The target was a DUF3630 family protein from Hymenobacter.

Target sequence: MQIDFIEPWAAVGGEQASIEEELRRELSSDNALYGINLRALGRRVDCDDVLFETLSENVNFRLALVHLTWSGMAELRLWPSTKLFANTEEFVTQMLMDAQGYNS

Starting antibody Fv, with heavy (HC) and light (LC) chains each numbered sequentially: VH: EVQLVESGGGLVKPGGSLRLSCAASGFTFRRHEMHWVRQAPGKGLEWVSSISSYSDYIYYADSVKGRFTISRDNSGNSLFLQMNSLRVEDTAVYYCARRPPNFPPGPNPDPEDNWGQGTLVTVSS VL: QSVLTQTPSASGTPGQRVTISCSGSRSDVIVHGVYWFQQFPGAAPQLLIYRNDERPSGVPARFSGSKSDTSASLAISGLRSEDEAHYYCAARVVDGDGEVFGGGTKVTVL

Predicted starting complex, target first:
């Protein structure tokens, strides 16, 4: 899957593995993403938001936006914050809103 | 040159209110996460609050939740802290700070970490 | 609640090596790295080390950071009189976005 990211969103580069490992550390069994196979695609350059693609076929979403805390440990009270998208078009709507906020 | 200049500190009685301001220059203010950090006289640093570039993420230390409100005016390059129901333990120098994201890309020899000189808030009866 | 505990004071003569420790109430508080700040009297803190051992441009190489399983350390080699200051470690907190600072270490140059 290819997404044409626009600022403040950018494609992840060499940091992909570190981001994916951090997500695994932060997830507790209370989080909707727990146990789901995910790959980092993009990140915001102005905060700790990351976009993940699900690699699992038995889930009802294709993309997840996660606001990482970078605590390095399982979070409580359903952190990290997560927003789910059924498809690329739903994320593109979010990305355009972020671009508008970033540039106004 | 990055500059952050705090104002609005002063003497106030317990239960009172103050509004702090921070004027930013030397960088594109609207694109950066901003923080308030305080330091009680003779004590260490305590994080107070943060606000993302266009206010889509706002967080508070437990000690100030419900009493303090962070906000920003990106067109005016200004950060604010509204402090209500002030207590003696809120007495501190309040710093405005630009802080980088927690995981910036790659090694970064020039992290975007800048602090103002602070403004003193004294809460005393 | 997350707490960072620092060595409260350290001292040395010019040219000596001084080491400051910072440990979490839980060992995992420092997983991704500890930031170190230098603060001179009457001034704002300045970033000295980020993510345990990375130095911003302009920070002398005699300042170095390291981490073990349960603690982080700042070392000042070749101690100079201008290094007399307070030094703070900082790390992310559990349960959301936020940061905790250690109580600070006063470094005295004898």

All structures and binding outcomes here were computed rather than measured.

## Trial 1: HC Glu112 and LC Arg92

Tyrosine was put in place of HC Glu112, which had no stable target contact, and lysine in place of LC Arg92, which packed against target Trp70. The variant ranked better and became the running best. Tyr112 also made no lasting contact, and Lys92 only grazed target Thr69 and Trp70, so the contacts did not explain the gain.

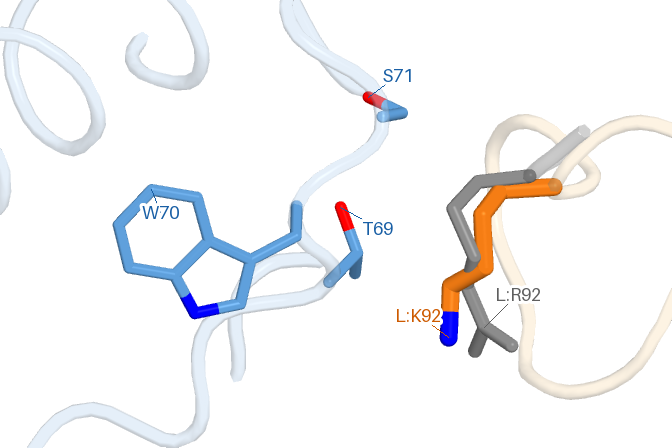
Lysine in place of LC Arg92 near target Thr69, Trp70 and Ser71, with the old side chain gray, the new one orange and the target blue. Only one of the repeated predictions is pictured each time, with dashes for its possible hydrogen bonds; only those that persist from model to model count as bonds in the text.

## Trial 2: HC Pro105 and LC Gly96

Glutamate went in place of HC Pro105, which lay against target Glu15, and valine in place of LC Gly96, which brushed target Thr69, Glu75 and Trp79. Predicted affinity was far lower, and the complex could not be modelled reliably. Repulsion from Glu15 or a strained loop at Val96 could have been responsible.

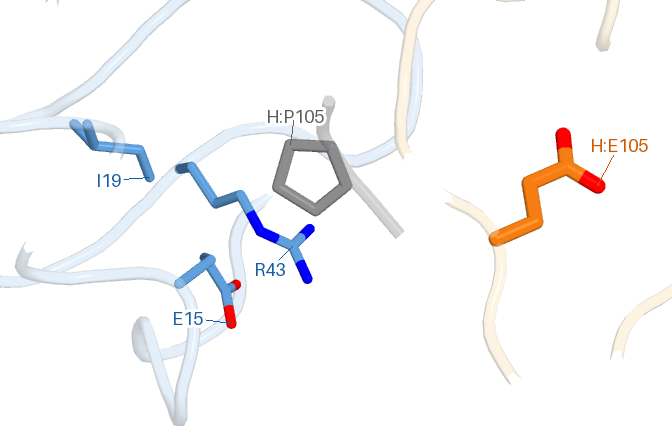
Glutamate in place of HC Pro105, overlaid on the earlier pose near target Glu15, Ile19 and Arg43.

## Trial 3: HC Asp56

This trial tested arginine in place of HC Asp56, which formed a salt bridge with target Arg44 but sat near acidic Asp49 and Asp98. It ranked far worse. Arg56 bridged to both aspartates but faced the like charge of Arg44, and HC Tyr54 lost its hydrogen bond to Asp98. The original pairing apparently mattered more than the new ones.

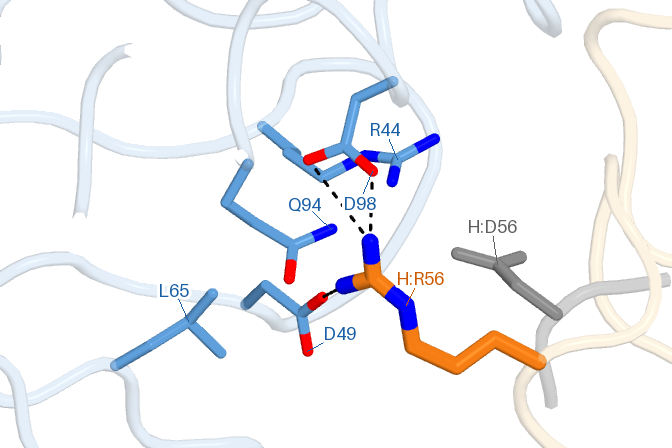
Arginine in place of HC Asp56, with target Arg44, Asp49 and Asp98.

## Trial 4: HC Ser53 and LC Val31

The mutations were tyrosine in place of HC Ser53, a hydrogen-bond partner of target Asp46, and serine in place of LC Val31, which touched target Arg25 and Gly72. Predicted affinity was much lower, with no dependable binding pose. The ring may have been too bulky beside Asp46, although lost valine packing could also have contributed.

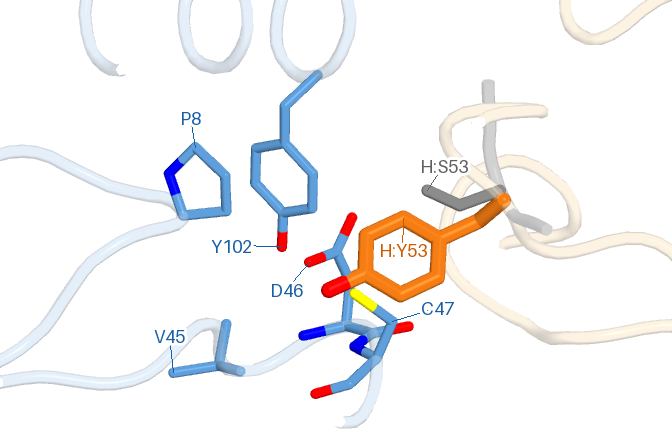
Tyrosine in place of HC Ser53, overlaid on the earlier pose near target Val45, Asp46 and Cys47.

## Trial 5: HC Asn102 and LC Asp95

Arginine was placed at HC Asn102, which hydrogen-bonded to target Val45, Cys47 and Asp48. Serine went in place of LC Asp95, which bonded through its backbone to target Glu75 and Trp79 and also contacted Leu76. The pair ranked worse. Arg102 gained a salt bridge to Asp48, while Ser95 had only a hydrogen bond to Glu75. The losses around position 95 may have outweighed the bridge.

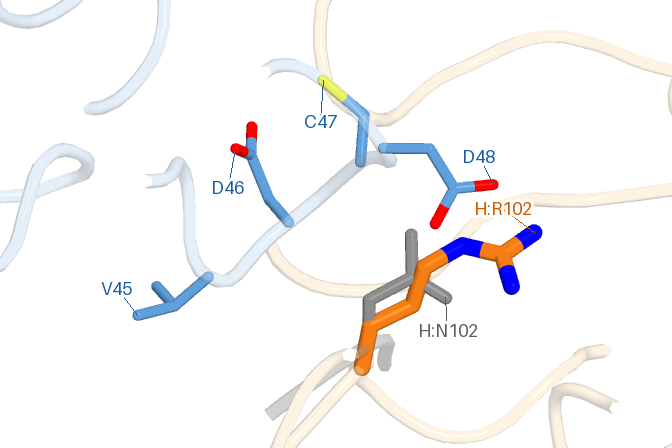
Arginine in place of HC Asn102, with target Val45, Cys47 and Asp48.

## Trial 6: HC Phe103 and Asp113

Glycine in place of HC Phe103, which rested on target Arg43, was combined with tyrosine in place of HC Asp113, which had no persistent contact. Predicted affinity was higher, and both mutations entered the running best. The Gly103 backbone hydrogen-bonded to target Asp48, while Tyr113 formed no stable contact. Glycine may have let the loop settle closer, but its effect was not isolated.

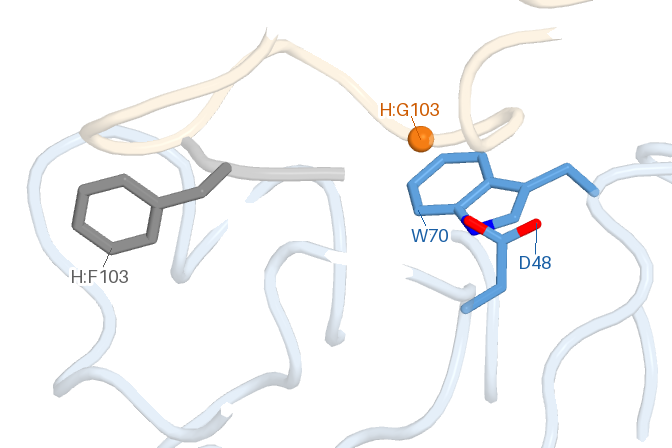
Glycine in place of HC Phe103 near target Asp48 and Trp70, with the old binder overlaid on the new pose.

## Trial 7: HC Ser53

Asparagine was tried in place of HC Ser53, which both packed and hydrogen-bonded against target Asp46. The design ranked far worse, and its placement on the target was uncertain. Asparagine can also donate hydrogen bonds, so its greater size was a likely problem.

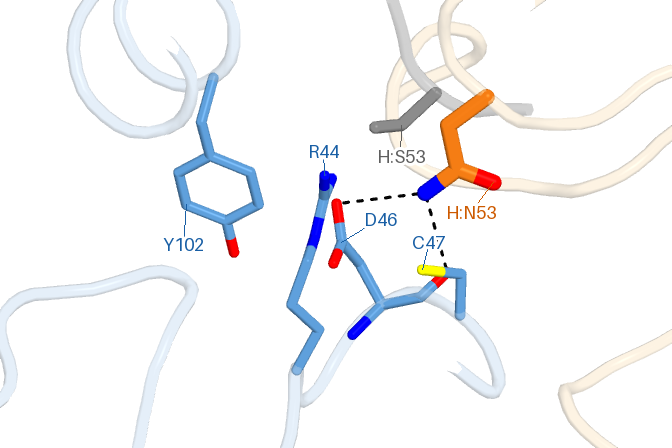
Asparagine in place of HC Ser53, with target Arg44, Asp46 and Cys47.

## Trial 8: HC Tyr59 and LC Asp95

Arginine went in place of HC Tyr59, which packed on target Trp79. Glycine went in place of LC Asp95, which contacted target Glu75, Leu76 and Trp79. Predicted affinity was essentially unchanged, and the running best stood. Arg59 still reached Trp79, and Gly95 kept the backbone bonds to Glu75 and Trp79. Losing the Leu76 packing may have been offset by removing a negative charge near Glu75.

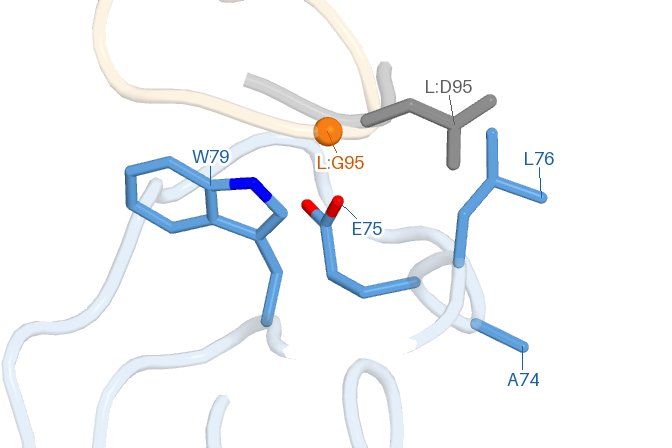
Glycine in place of LC Asp95, with target Glu75, Leu76 and Trp79.

## Trial 9: HC Tyr59

With threonine in place of HC Tyr59, the neighbour of target Trp79, the design ranked worse. Thr59 held no steady contact, and HC Tyr57 lost its packing on target Cys47. Threonine was probably too short to reach the tryptophan ring.

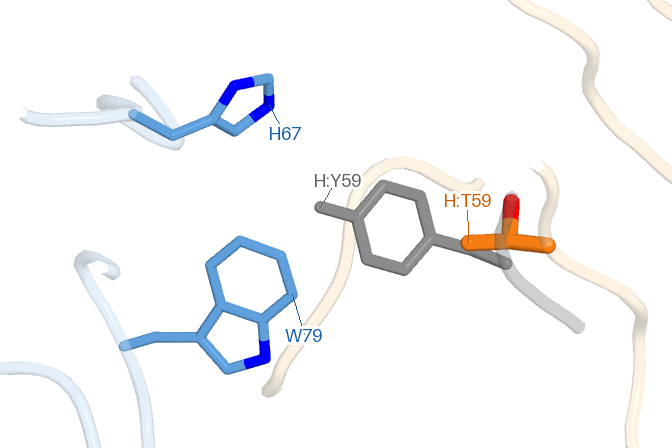
Threonine in place of HC Tyr59, with target His67 and Trp79.

## Trial 10: HC Tyr57 and Pro101

Phenylalanine was put in place of HC Tyr57, which hydrogen-bonded to target Asp49 and packed against it, Cys47 and His67. Asparagine went in place of HC Pro101, which lay on target Asp46 and Cys47. Predicted affinity was far lower, and no reliable pose emerged. Losing the tyrosine hydroxyl, the rigid proline or both may have undone the fit.

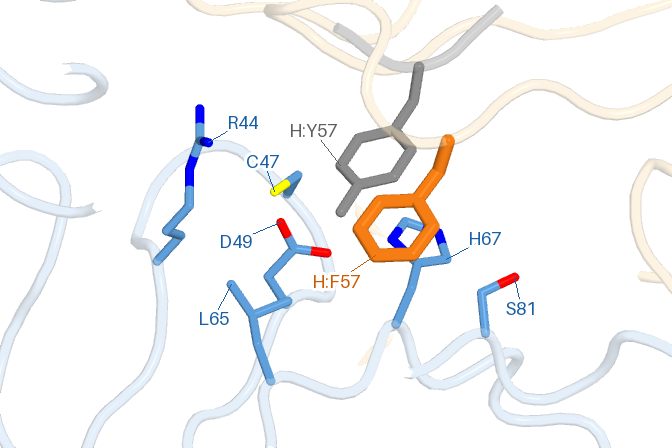
Phenylalanine in place of HC Tyr57, with target Cys47, Asp49 and His67.

## Trial 11: LC Asp95

Methionine was tested in place of LC Asp95, which packed on target Leu76 and made backbone bonds to Glu75 and Trp79. The result was a worse ranking. Met95 touched Trp79 but made neither bond. Since glycine had kept those bonds and serine had not, backbone placement seemed more important here than charge.

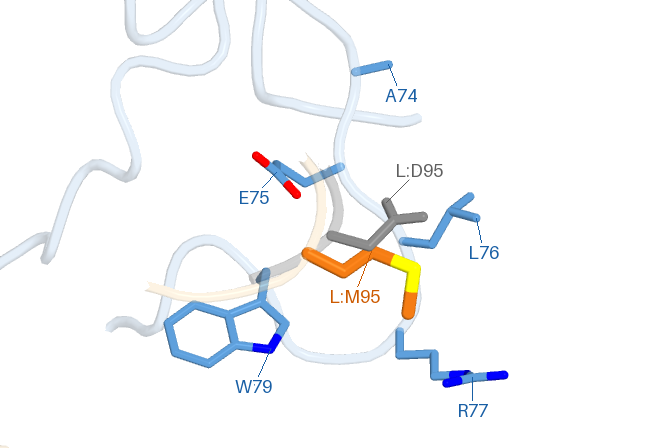
Methionine in place of LC Asp95, with target Glu75, Leu76 and Trp79.

## Trial 12: HC Tyr59

Isoleucine went in place of HC Tyr59, whose ring met target Trp79. The variant ranked far worse. Ile59 had no stable contact, and HC Tyr57 lost both its bond and its packing with target Asp49. Hydrophobicity alone appeared insufficient: tyrosine and arginine, both long with flat ends, reached Trp79, whereas the two β-branched residues did not.

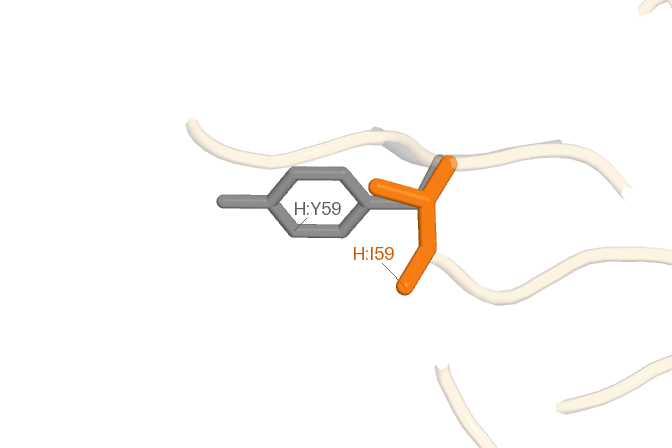
Isoleucine in place of HC Tyr59, with the old binder overlaid on the new pose.

## Trial 13: HC Tyr54 and LC Val94

Tryptophan was put in place of HC Tyr54, which hydrogen-bonded to target Arg44 and Asp98 and packed against them, Gly101 and Tyr102. Alanine went in place of LC Val94, which touched target Met73. Predicted affinity was lower. Ala94 still met Met73, but Trp54 retained only Gly101, making the loss of tyrosine's network the likelier cause.

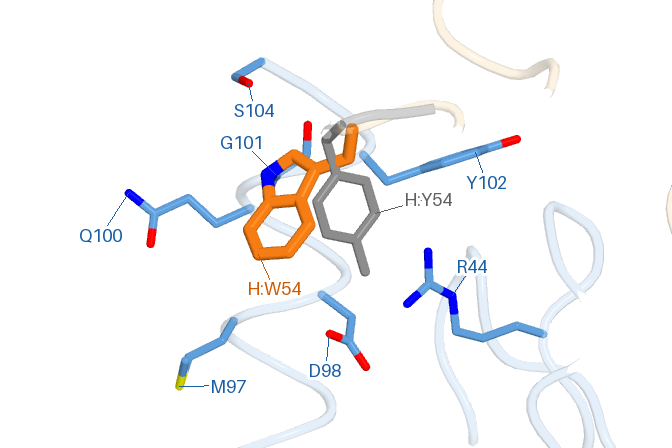
Tryptophan in place of HC Tyr54, with target Arg44, Asp98, Gly101 and Tyr102.

## Trial 14: HC Asn102

Arginine was introduced alone in place of HC Asn102, which now hydrogen-bonded to target Asp48 and packed on Trp70. This ranked better and became the running best. Arg102 kept the backbone bond and the packing, without a salt bridge. New contacts from LC Ile30 to target Met73, and from LC His32 and Lys92 to target Ser71, suggested a closer overall fit. The contrast with trial 5 could reflect the retained LC Asp95 or the mutations adopted in trial 6.

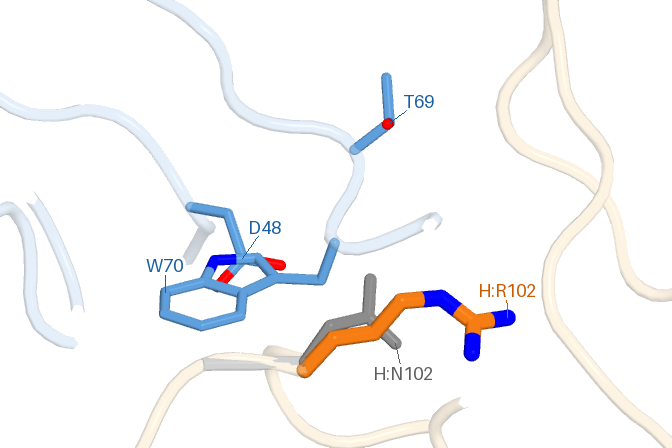
Arginine in place of HC Asn102, with target Asp48, Thr69 and Trp70.

## Trial 15: LC Ile30 and His32

Asparagine went in place of LC Ile30, which touched target Met73, and leucine in place of LC His32, which touched target Ser71. The ranking was about the same, so neither was kept. Asn30 still met Met73 and bonded to the backbone of target Gly72, against which both new residues packed. The exchanged contacts were apparently of similar value.

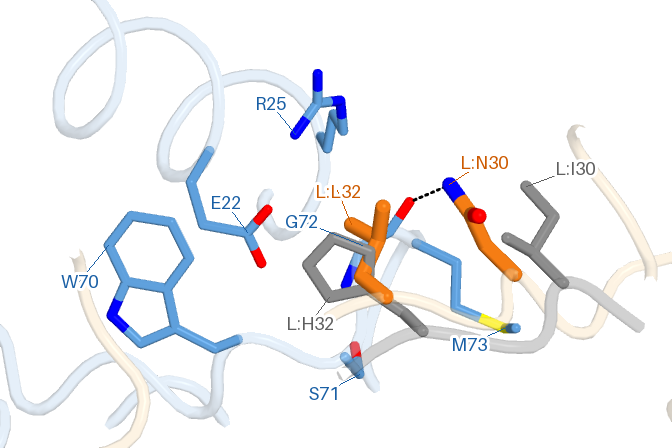
Asparagine in place of LC Ile30 and leucine in place of LC His32, with target Ser71, Gly72 and Met73.

## Trial 16: HC Ser53

Methionine was placed at HC Ser53, the hydrogen-bond partner of target Asp46. Predicted affinity was much lower, and the pose could not be trusted. All three larger residues tried here had given this result, pointing to a tight space suited to a small hydroxyl side chain.

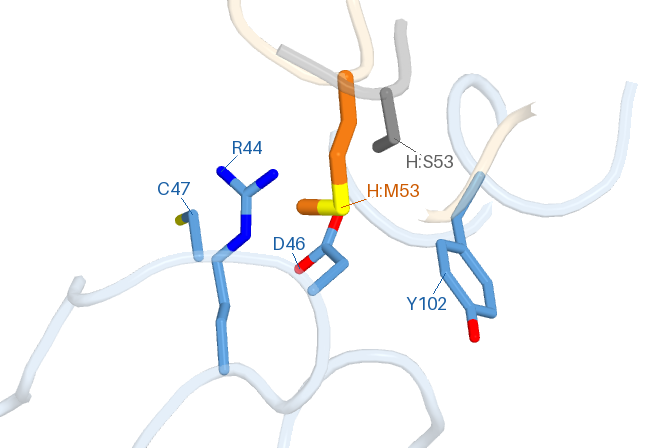
Methionine in place of HC Ser53, overlaid on the earlier pose near target Arg44, Asp46 and Cys47.

## Trial 17: HC Arg30

Leucine was tried in place of HC Arg30, which hydrogen-bonded to the backbone of target Tyr102. It ranked far worse. Leu30 only skimmed target Tyr102 and Ser104, and several LC contacts rearranged. Its nonpolar side chain could not supply the bond, which may have anchored this edge of the interface.

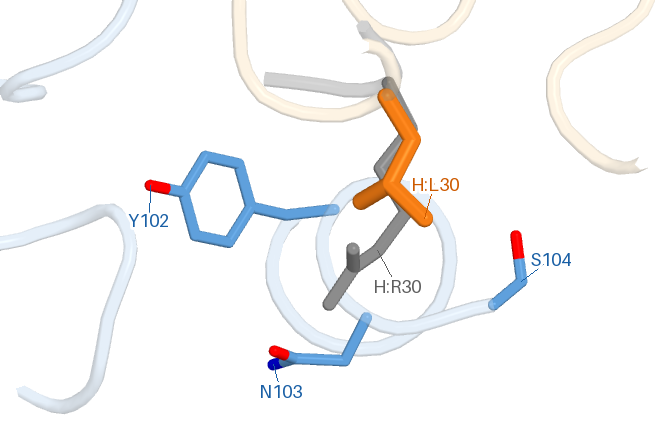
Leucine in place of HC Arg30, with target Tyr102, Asn103 and Ser104.

## Trial 18: LC Val94

Proline went in place of LC Val94, which packed against target Met73 and Glu75. Predicted affinity was higher, and the mutation joined the running best. Pro94 lay against target Ser71 and Met73, and LC His32 gained packing on target Trp70. Proline may have stiffened the loop in a shape that suited this surface.

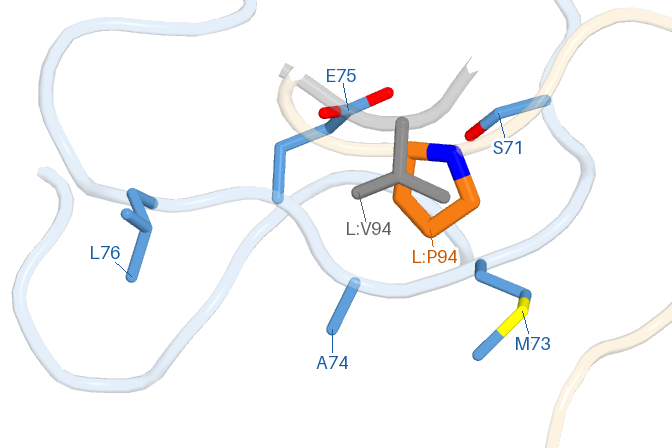
Proline in place of LC Val94, with target Ser71, Met73 and Glu75.

## Final design and preferences of the target

The trial 18 variant was the overall best: VH: EVQLVESGGGLVKPGGSLRLSCAASGFTFRRHEMHWVRQAPGKGLEWVSSISSYSDYIYYADSVKGRFTISRDNSGNSLFLQMNSLRVEDTAVYYCARRPPRGPPGPNPDPYYNWGQGTLVTVSS VL: QSVLTQTPSASGTPGQRVTISCSGSRSDVIVHGVYWFQQFPGAAPQLLIYRNDERPSGVPARFSGSKSDTSASLAISGLRSEDEAHYYCAAKVPDGDGEVFGGGTKVTVL

It carried HC Arg102, Gly103, Tyr112 and Tyr113, with LC Lys92 and Pro94. It ranked far better than the starting design, and its interface was predicted with confidence.

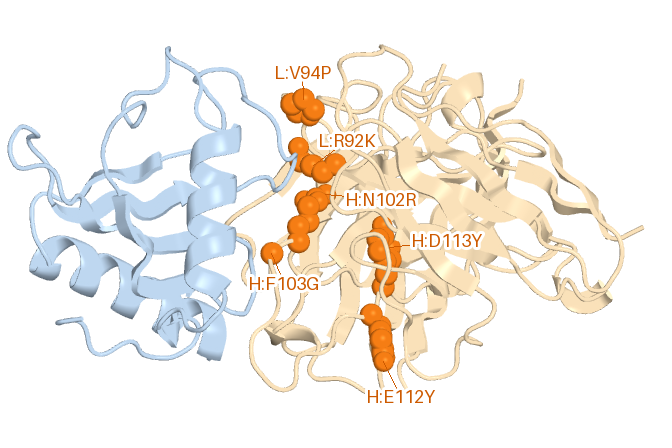
The final complex, with the target pale blue, the binder pale orange and the mutated side chains as orange spheres.

The predictions favored leaving CDR-H2 intact. They supported a small hydroxyl at HC 53 for target Asp46, an acid at HC 56 for target Arg44, and a long, flat-ended side chain at HC 59 for target Trp79. Tyrosines at HC 54 and 57 combined packing with hydrogen bonds to the charged patch of target Arg44, Asp49 and Asp98, although both were tested only in paired mutations. Nearby, HC Arg30 was preferred over leucine beside the backbone of target Tyr102.

Gains came from CDR-H3 and CDR-L3. The favored design bonded to target Asp48 through the backbones of HC Arg102 and Gly103, covered target Thr69, Trp70, Ser71 and Met73 with LC Lys92 and Pro94, and kept a backbone bond from LC Asp95 to target Glu75. The predictions argued against bulk at HC 53, charge reversal at HC 56, β-branched residues at HC 59 and changes that displaced the backbone at LC 95.